# Reading a Minibinder Interface on an Xre-Family Regulator

A lone tyrosine was the only aromatic residue in the target site, a mostly helical surface of aliphatic side chains interspersed with charged and polar ones. The target was a phage-related transcriptional regulator of the Xre family from Clostridium, possibly a single domain of it.

Target sequence: MLGENLKKLRKEKGLTQRQLAGETGLSVSIISKLEEGKKTGSIETLQTLSNYFNVTVDELSENKSANIDKKEYAVDELLKRLVKKGLIENVEDIDSDLQKLITYTIKETINKIIEEEKIKKEQ

The binder was a 64-residue miniprotein with two helices.

Starting sequence: PSEEEEELIDELLEEAWPIILREAKRAERRARRRGKSKREVNRAGLRAIRRTARAAIRAIAKLL

Predicted complex (target, then binder):
Amino acid sequence: MLGENLKKLRKEKGLTQRQLAGETGLSVSIISKLEEGKKTGSIETLQTLSNYFNVTVDELSENKSANIDKKEYAVDELLKRLVKKGLIENVEDIDSDLQKLITYTIKETINKIIEEEKIKKEQ
Amino acid sequence: PSEEEEELIDELLEEAWPIILREAKRAERRARRRGKSKREVNRAGLRAIRRTARAAIRAIAKLL
Repeated sequence: MLGENLKKLRKEKGLTQRQLAGETGLSVSIISKLEEGKKTGSIETLQTLSNYFNVTVDELSENKSANIDKKEYAVDELLKRLVKKGLIENVEDIDSDLQKLITYTIKETINKIIEEEKIKKEQ
Repeated sequence: PSEEEEELIDELLEEAWPIILREAKRAERRARRRGKSKREVNRAGLRAIRRTARAAIRAIAKLL
């Protein structure tokens, strides 16, 4: 359910509904009603939330117990932060040093995924 | 991970980077042809890098 997924994603980032509203530009009332299942949300609202959490609209609205794997979005978070800080604006701003940082981020993410798979196989 | 897994990851990422950059430039060109603003073109390129990097993470993790 959309509301359950939204609440889970918000809590995973350690945010209150008010903090999420501030981060996304949405009203607290809309976020509260979405989480309670009282509203289905507009396309624009769903796109705003999906972009914030680095998920697709389909992933946000899925009614499955399977969780969104946020590890693969580590590069998304890095690049969004660099843009927000004004350190990059386009692809050409990614020099060899930034490529190394992105590569390290990818390696770290792959290693975490592999480690989790080994743990699951032991269960 | 093992030393063998680390070496494979390094090799695969070296091969992936030209692909990641090529896809980003293709996205910029498509946005430019559609008359998008400079800001929108820049965003299209960065989104393509994010999308292609995620695909690389999934593909490499699956191999190991």

All structures and binding outcomes described here were predicted computationally, and none was measured. A script chose the mutations, and each variant was made from and compared with the current lead, the best design up to that point. Mutations always refer to the binder.

## 1. R54K

The R54K variant, built from the starting design, was predicted to be the weaker binder. On binder helix 2, Arg54 had rested against target Glu72, Tyr73 and Asp76, forming a salt bridge with the aspartate. Lysine kept the bridge and the Glu72 contact but lost the other packing. Charge alone apparently could not replace arginine's broad, flat guanidinium group. The starting design remained the lead.

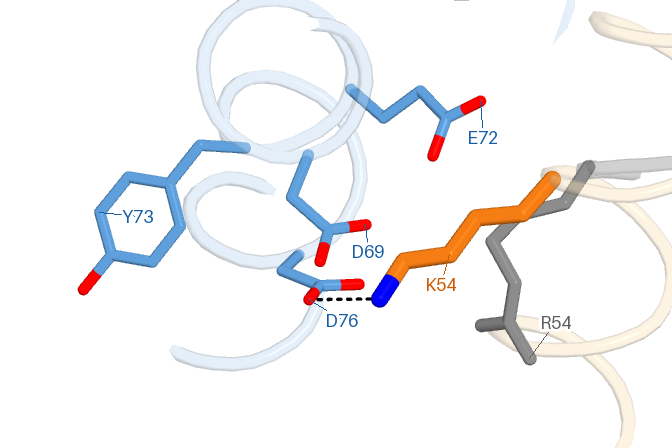
R54K beside target Glu72, Tyr73 and Asp76, with the old side chain gray, the new one orange and target residues blue. Throughout, dashed lines are the polar contacts of just the one model drawn; the discussion ignores those that don't recur across predictions.

## 2. E6Q

No effect on affinity was expected from E6Q. Glu6, on binder helix 1, had formed a salt bridge with target Lys107 and a hydrogen bond with Asn111. Glutamine hydrogen-bonded to both and lay against the lysine, which plausibly made up for the missing charge. The mutation was not kept.

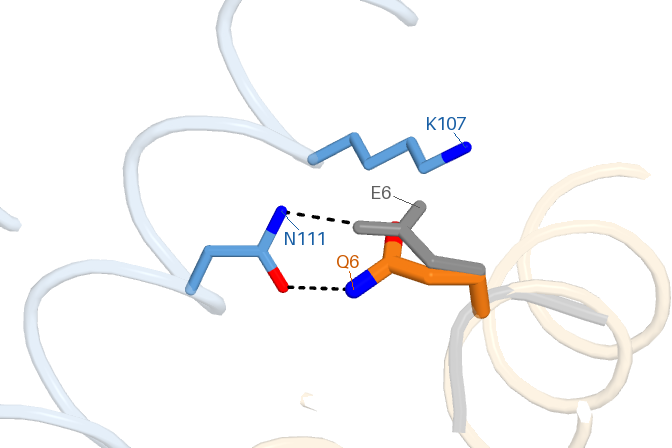
E6Q with target Lys107 and Asn111.

## 3. L13A

When edited by L13A, the binder was predicted to hold the target about as strongly as before. Leu13 on binder helix 1 had touched target Thr103, Ile106 and Lys107, and alanine still reached Ile106 and Lys107. Binder Trp17 lost its hydrogen bond to target Thr103 but met Ile94, while binder Asp10 settled against Lys107. These adjustments may have offset the smaller side chain. The lead was unchanged.

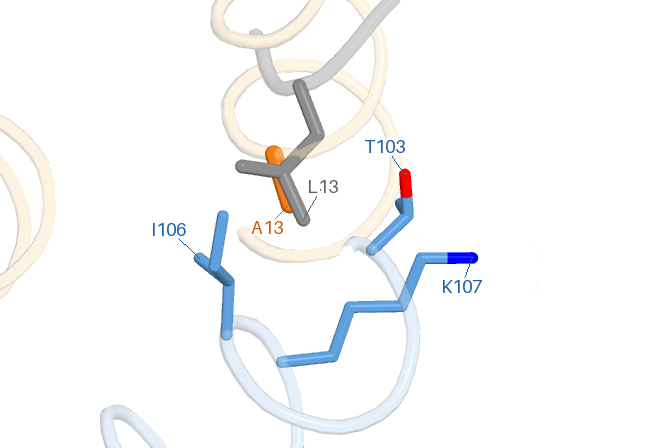
L13A with target Thr103, Ile106 and Lys107.

## 4. I60F

With I60F in place, modelled binding was weaker than for the current lead. Both side chains, near the end of binder helix 2, leaned on target Ile110, so the contacts did not explain the loss. A rigid ring may simply have fitted less well than a branched aliphatic group. Ile60 stayed.

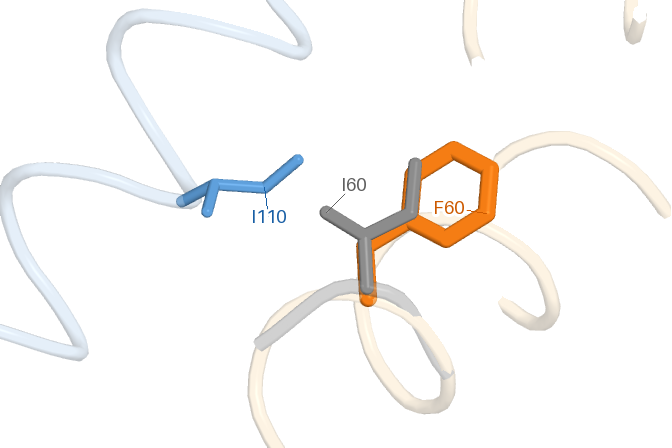
I60F with target Ile110.

## 5. L21Q

The prediction for L21Q was that binding went down. Leu21 on binder helix 1 had only grazed target Val91, and glutamine made similarly faint contact with target Gln99. Such marginal contacts offered little explanation, although a polar amide could be costly beside a hydrophobic patch. The variant was set aside.

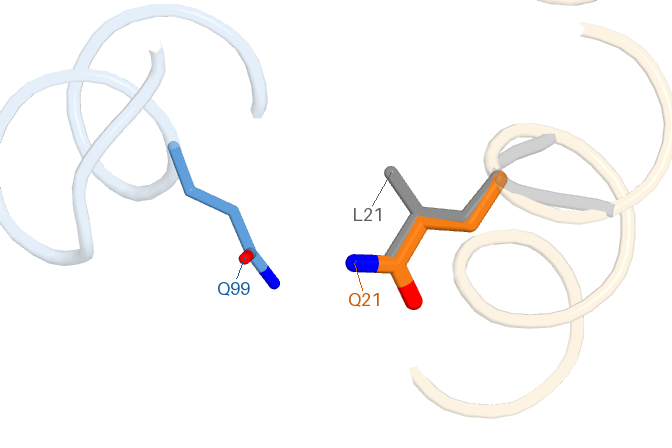
L21Q with target Gln99, the old binder superimposed on the new pose.

## 6. I9V

According to the model, I9V likely had no effect on binding. Ile9 on binder helix 1 had sat against target Ile110, whereas valine, one carbon smaller, only brushed Ile110 and Lys107. Close packing here seemed dispensable, but trimming it brought no advantage, and isoleucine was retained.

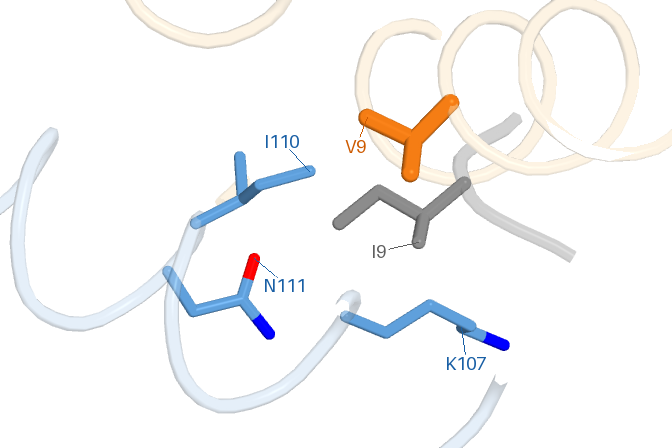
I9V with target Lys107, Ile110 and Asn111.

## 7. E11R

Built from the current lead, the E11R variant was computed to be neither stronger nor weaker. Position 11 on binder helix 1 made no lasting contact with the target as glutamate or as arginine, which probably explained why even a charge reversal was tolerated. It was not carried forward.

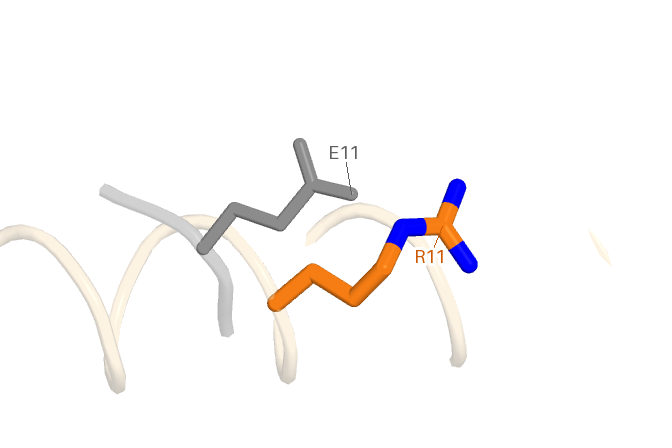
E11R, with no target residue near enough to be drawn.

## 8. I57R

The predicted effect of I57R on affinity was severely detrimental. Ile57 on binder helix 2 had nestled among target Glu72, Ile106, Thr109 and Ile110. With arginine, the binder could not be placed reliably. A long, charged side chain was presumably hard to bury among those isoleucines, even with a glutamate nearby. Ile57 stayed.

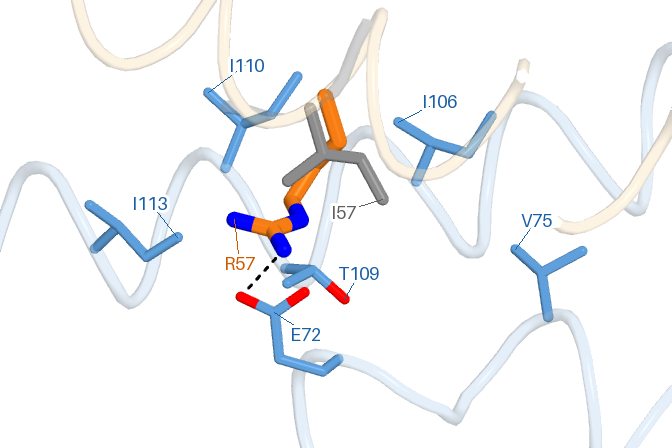
I57R with target Glu72, Val75, Ile106, Thr109, Ile110 and Ile113.

## 9. R50Q

Once edited by R50Q, the binder was expected to bind more strongly. Arg50 on binder helix 2 had lain against target Asp76 and Leu79 and formed a salt bridge with Asp76, but it also sat near the positive charge of target Lys80. Glutamine preserved the packing and hydrogen-bonded to the Asp76 backbone. Relief of repulsion, together with the new bond, apparently outweighed the lost bridge. This variant became the current lead.

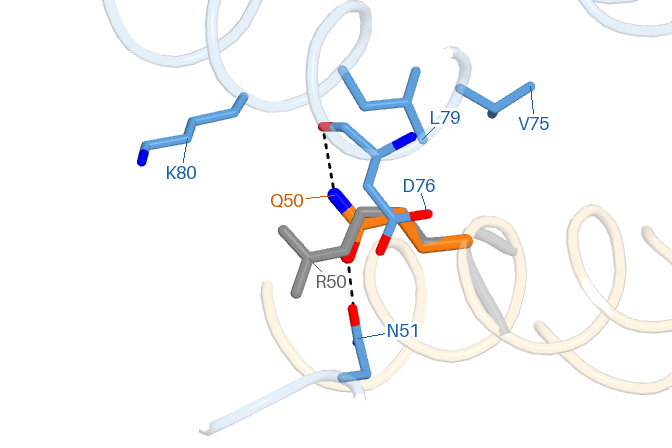
R50Q with target Asp76, Leu79 and Lys80, the old binder superimposed on the new pose.

## 10. R34A, N42L and R51L

With R34A, N42L and R51L in place, predicted binding was weaker than for the current lead. Binder positions 34 and 51 had no stable target contact before or after. On helix 2, Leu42 kept asparagine's contacts with target Glu89 and Asn90 and added Val83.

Elsewhere, binder Trp17 reached target Thr103, binder Lys25 met target Glu92, and binder Glu28 hydrogen-bonded to the target Val91 backbone. However, binder Leu46 came away from target Ile88, Asn90 and Val91. That loss may have outweighed the gains, though no single mutation could be blamed. None was kept.

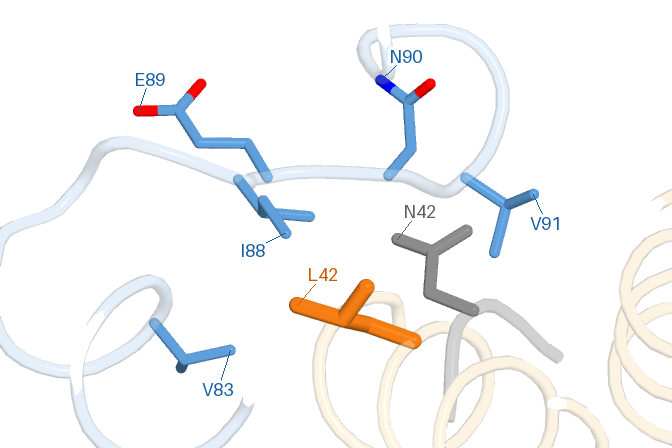
N42L with target Val83, Ile88, Glu89, Asn90 and Val91.

## 11. A24G, A53S and A55L

For A24G, A53S and A55L together, computed binding was up. Gly24 on binder helix 1 barely reached target Val91, where alanine had made firmer contact. On helix 2, Ser53 kept alanine's contacts with target Val75 and Ile106, and position 55 remained without a steady partner.

The gains lay elsewhere: binder Trp17 added packing against target Ile94 and Thr103, and binder Glu28 hydrogen-bonded to the target Val91 backbone. The helices may have settled differently, but the responsible mutation was not isolated. All three joined R50Q in the new lead.

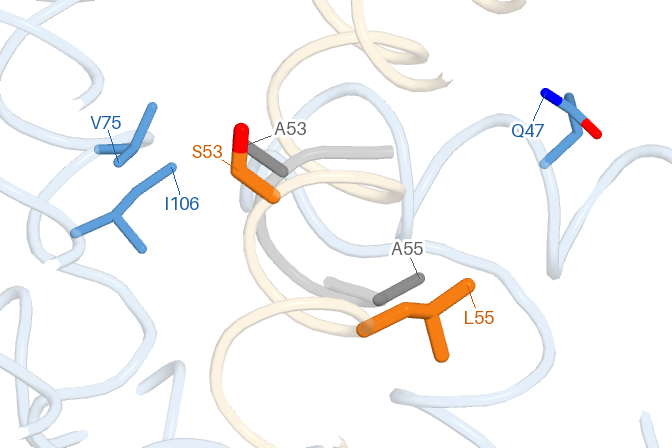
A53S and A55L with target Gln47, Val75 and Ile106.

## 12. K25L, K38E and I49A

From what the model said, K25L, K38E and I49A likely diminished binding greatly. Ile49 on binder helix 2 had covered target Leu79 and Val91, whereas alanine only skimmed Val91. On helix 1, Leu25 engaged target Val91 and Glu92, where lysine had hardly touched Val91. Binder position 38 still had no stable contact.

Binder Leu13 and Leu21 gained packing, but Trp17 and Glu28 lost some, and Glu6 lost its salt bridge to target Lys107. A hydrophobic gap at position 49 was a plausible but unproven cause. The lead stood.

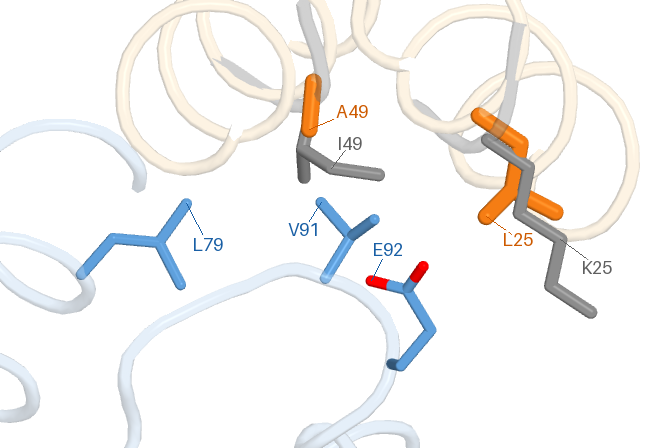
K25L and I49A with target Leu79, Val91 and Glu92.

## 13. R54H

The R54H variant, made from the current lead, was predicted to be by far the weaker binder. Histidine hydrogen-bonded to target Asp76 and the Glu72 backbone and still touched Glu72, but arginine's salt bridge and its packing against Tyr73 and Asp76 were gone. Binder Ile9 also left target Lys107, and binder Trp17 traded its Ile94 contact and Gln99 hydrogen bond for a bond to target Thr103. Taken with R54K, this suggested that both charge and reach mattered. Arg54 stayed.

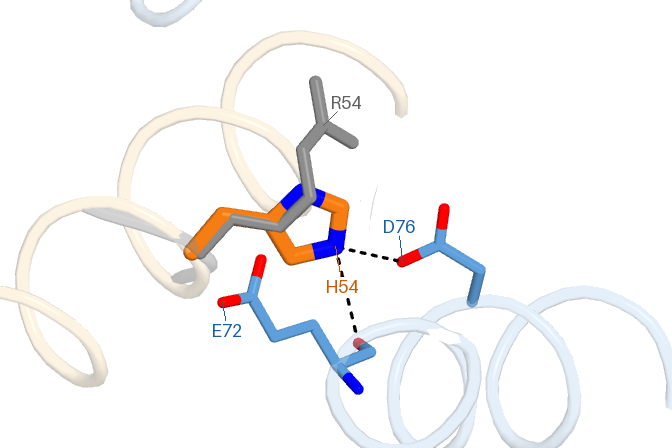
R54H with target Glu72 and Asp76, the old binder superimposed on the new pose.

## 14. L13E, E28Y and I57H

The expected effect of L13E, E28Y and I57H on affinity was highly detrimental. In the lead, Leu13 and Ile57 both touched target Ile106, while Glu28 bonded to the target Val91 backbone. The variant gave no trustworthy arrangement from which to read new contacts. Polar groups facing the hydrophobic target helix were a reasonable suspect, in keeping with I57R, but the effects could not be separated. The variant was dropped.

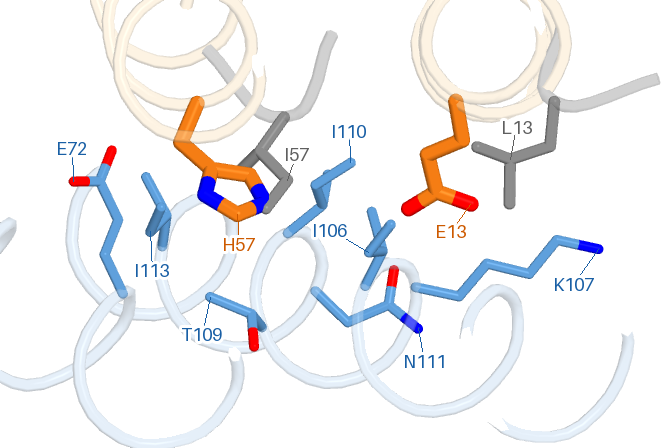
I57H and L13E with target Glu72, Ile106, Lys107, Thr109 and Ile110.

## 15. S2H

When edited by S2H, the binder was predicted to bind just as strongly. Neither residue, in the binder's N-terminal loop, held a steady contact with the target. Neighbouring Pro1 lost its contact with target Asn111, apparently at little cost. The lead did not change.

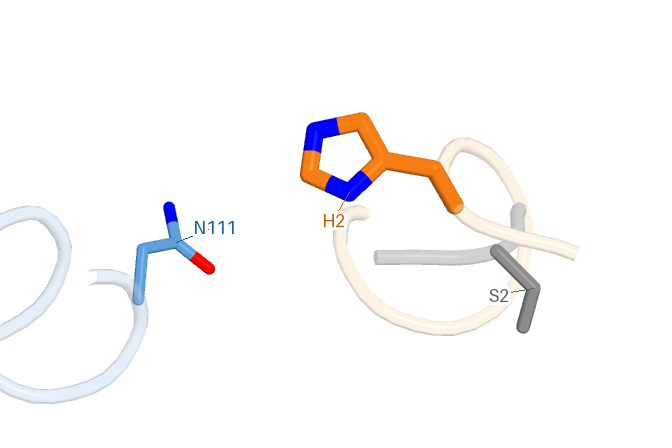
S2H with target Asn111.

## 16. D10N, G24E and R54Y

With D10N, G24E and R54Y in place, modelled binding was much weaker than for the current lead. Binder Asp10 and Arg54 had formed salt bridges with target Lys107 and Asp76, respectively, and Gly24 had lain near target Val91. No dependable complex emerged for the variant. Removing those bridging charges and adding a carboxylate near a valine could each have contributed. None of the mutations was kept.

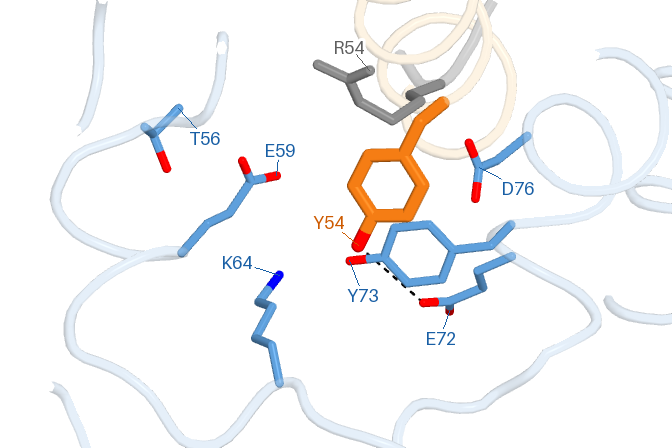
R54Y with target residues including Glu72, Tyr73 and Asp76.

## 17. L13W, N42H and Q50N

The prediction for L13W, N42H and Q50N was that binding fell sharply. In the lead, Leu13 touched target Ile106 and Lys107, Asn42 met target Glu89 and Asn90, and Gln50 bonded to the target Asp76 backbone. The variant's placement was too uncertain to interpret. Tryptophan might have crowded the interface, or the shorter asparagine might have fallen short, but neither was tested alone. The lead stood.

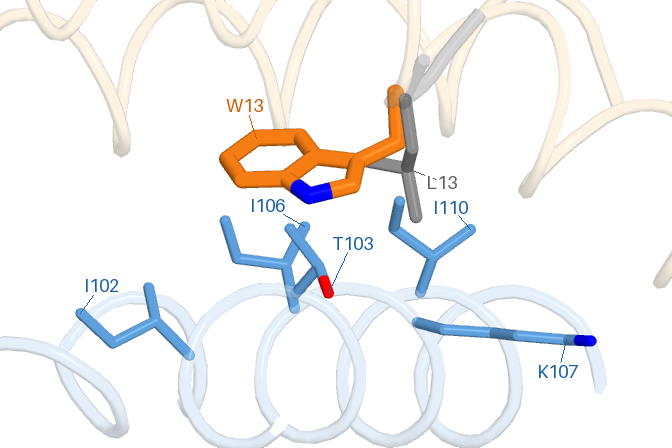
L13W with target Thr103, Ile106 and Lys107, the variant superimposed on the earlier design's pose.

## 18. E28R

According to the model, E28R likely diminished binding. Glu28 on binder helix 1 sat near the like charge of target Glu92, so a reversal might have seemed attractive. Yet arginine formed no salt bridge there. It rested on target Asn90 and Val91 and gave up the hydrogen bond to the Val91 backbone, which may have been worth more than the repulsion cost. Glu28 stayed.

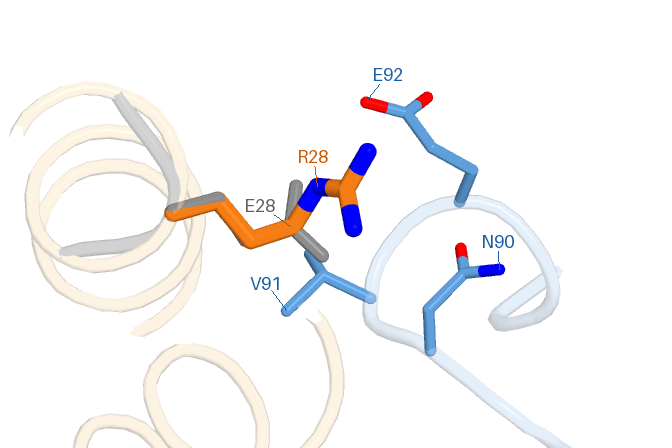
E28R with target Asn90, Val91 and Glu92, the old binder superimposed on the new pose.

## 19. I9F, E28M and R47E

The variant carrying I9F, E28M and R47E was predicted to bind far more weakly than the current lead. Binder Phe9 kept its contacts with target Lys107 and Ile110 and added Asn111, while binder Pro1 and Glu6 lost their hold on that asparagine. Met28 touched target Asn90 and Val91 without the backbone hydrogen bond.

On binder helix 2, Arg47 had hydrogen-bonded to target Asn54, which Glu47 scarcely reached. A new bond from binder Asn42 to target Asn90 apparently did not compensate for these scattered losses. The cause was not isolated, and the variant was discarded.

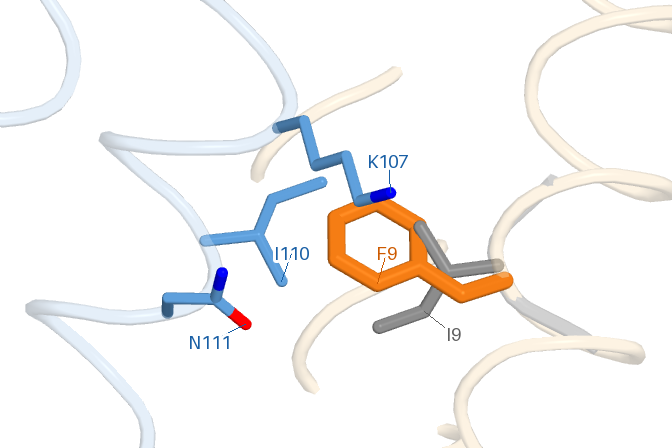
I9F with target Lys107, Ile110 and Asn111, the old binder superimposed on the new pose.

## The final design and the target's preferences

The best design overall was variant 11, which carried A24G, R50Q, A53S and A55L. It was predicted to bind better than the starting design, and its interface was modelled with confidence.

Final sequence: PSEEEEELIDELLEEAWPIILREGKRAERRARRRGKSKREVNRAGLRAIQRTSRLAIRAIAKLL

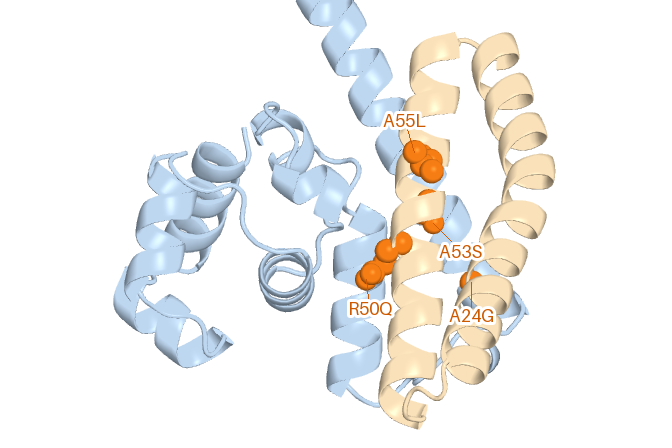
The final complex, with the target pale blue, the binder pale orange and side chains that differ from the start as orange spheres.

The predictions favored aliphatic side chains along binder helix 2: Ile57 against target Ile106 and Thr109, Ile60 against target Ile110 and, on less direct evidence, Leu46 and Ile49 around target Val91. On helix 1, Trp17 spread across target Ile94, Gln99, Ile102 and Thr103, although it was never mutated. Binder positions 9 and 13 tolerated smaller aliphatic residues, and positions 2 and 11 were indifferent to the changes tried. Gly24, Ser53 and Leu55 were supported only as a set.

Among polar contacts, the predictions favored arginine at binder position 54, spanning target Glu72, Tyr73 and Asp76, and neutral glutamine at 50, near target Lys80. They also favored glutamate at 28 for its bond to the target Val91 backbone, while position 6 accepted either glutamate or glutamine. The changes to avoid were a positive charge at 28, 50 or 57, a phenyl ring at 60, a polar amide at 21 and a shorter substitute for Arg54.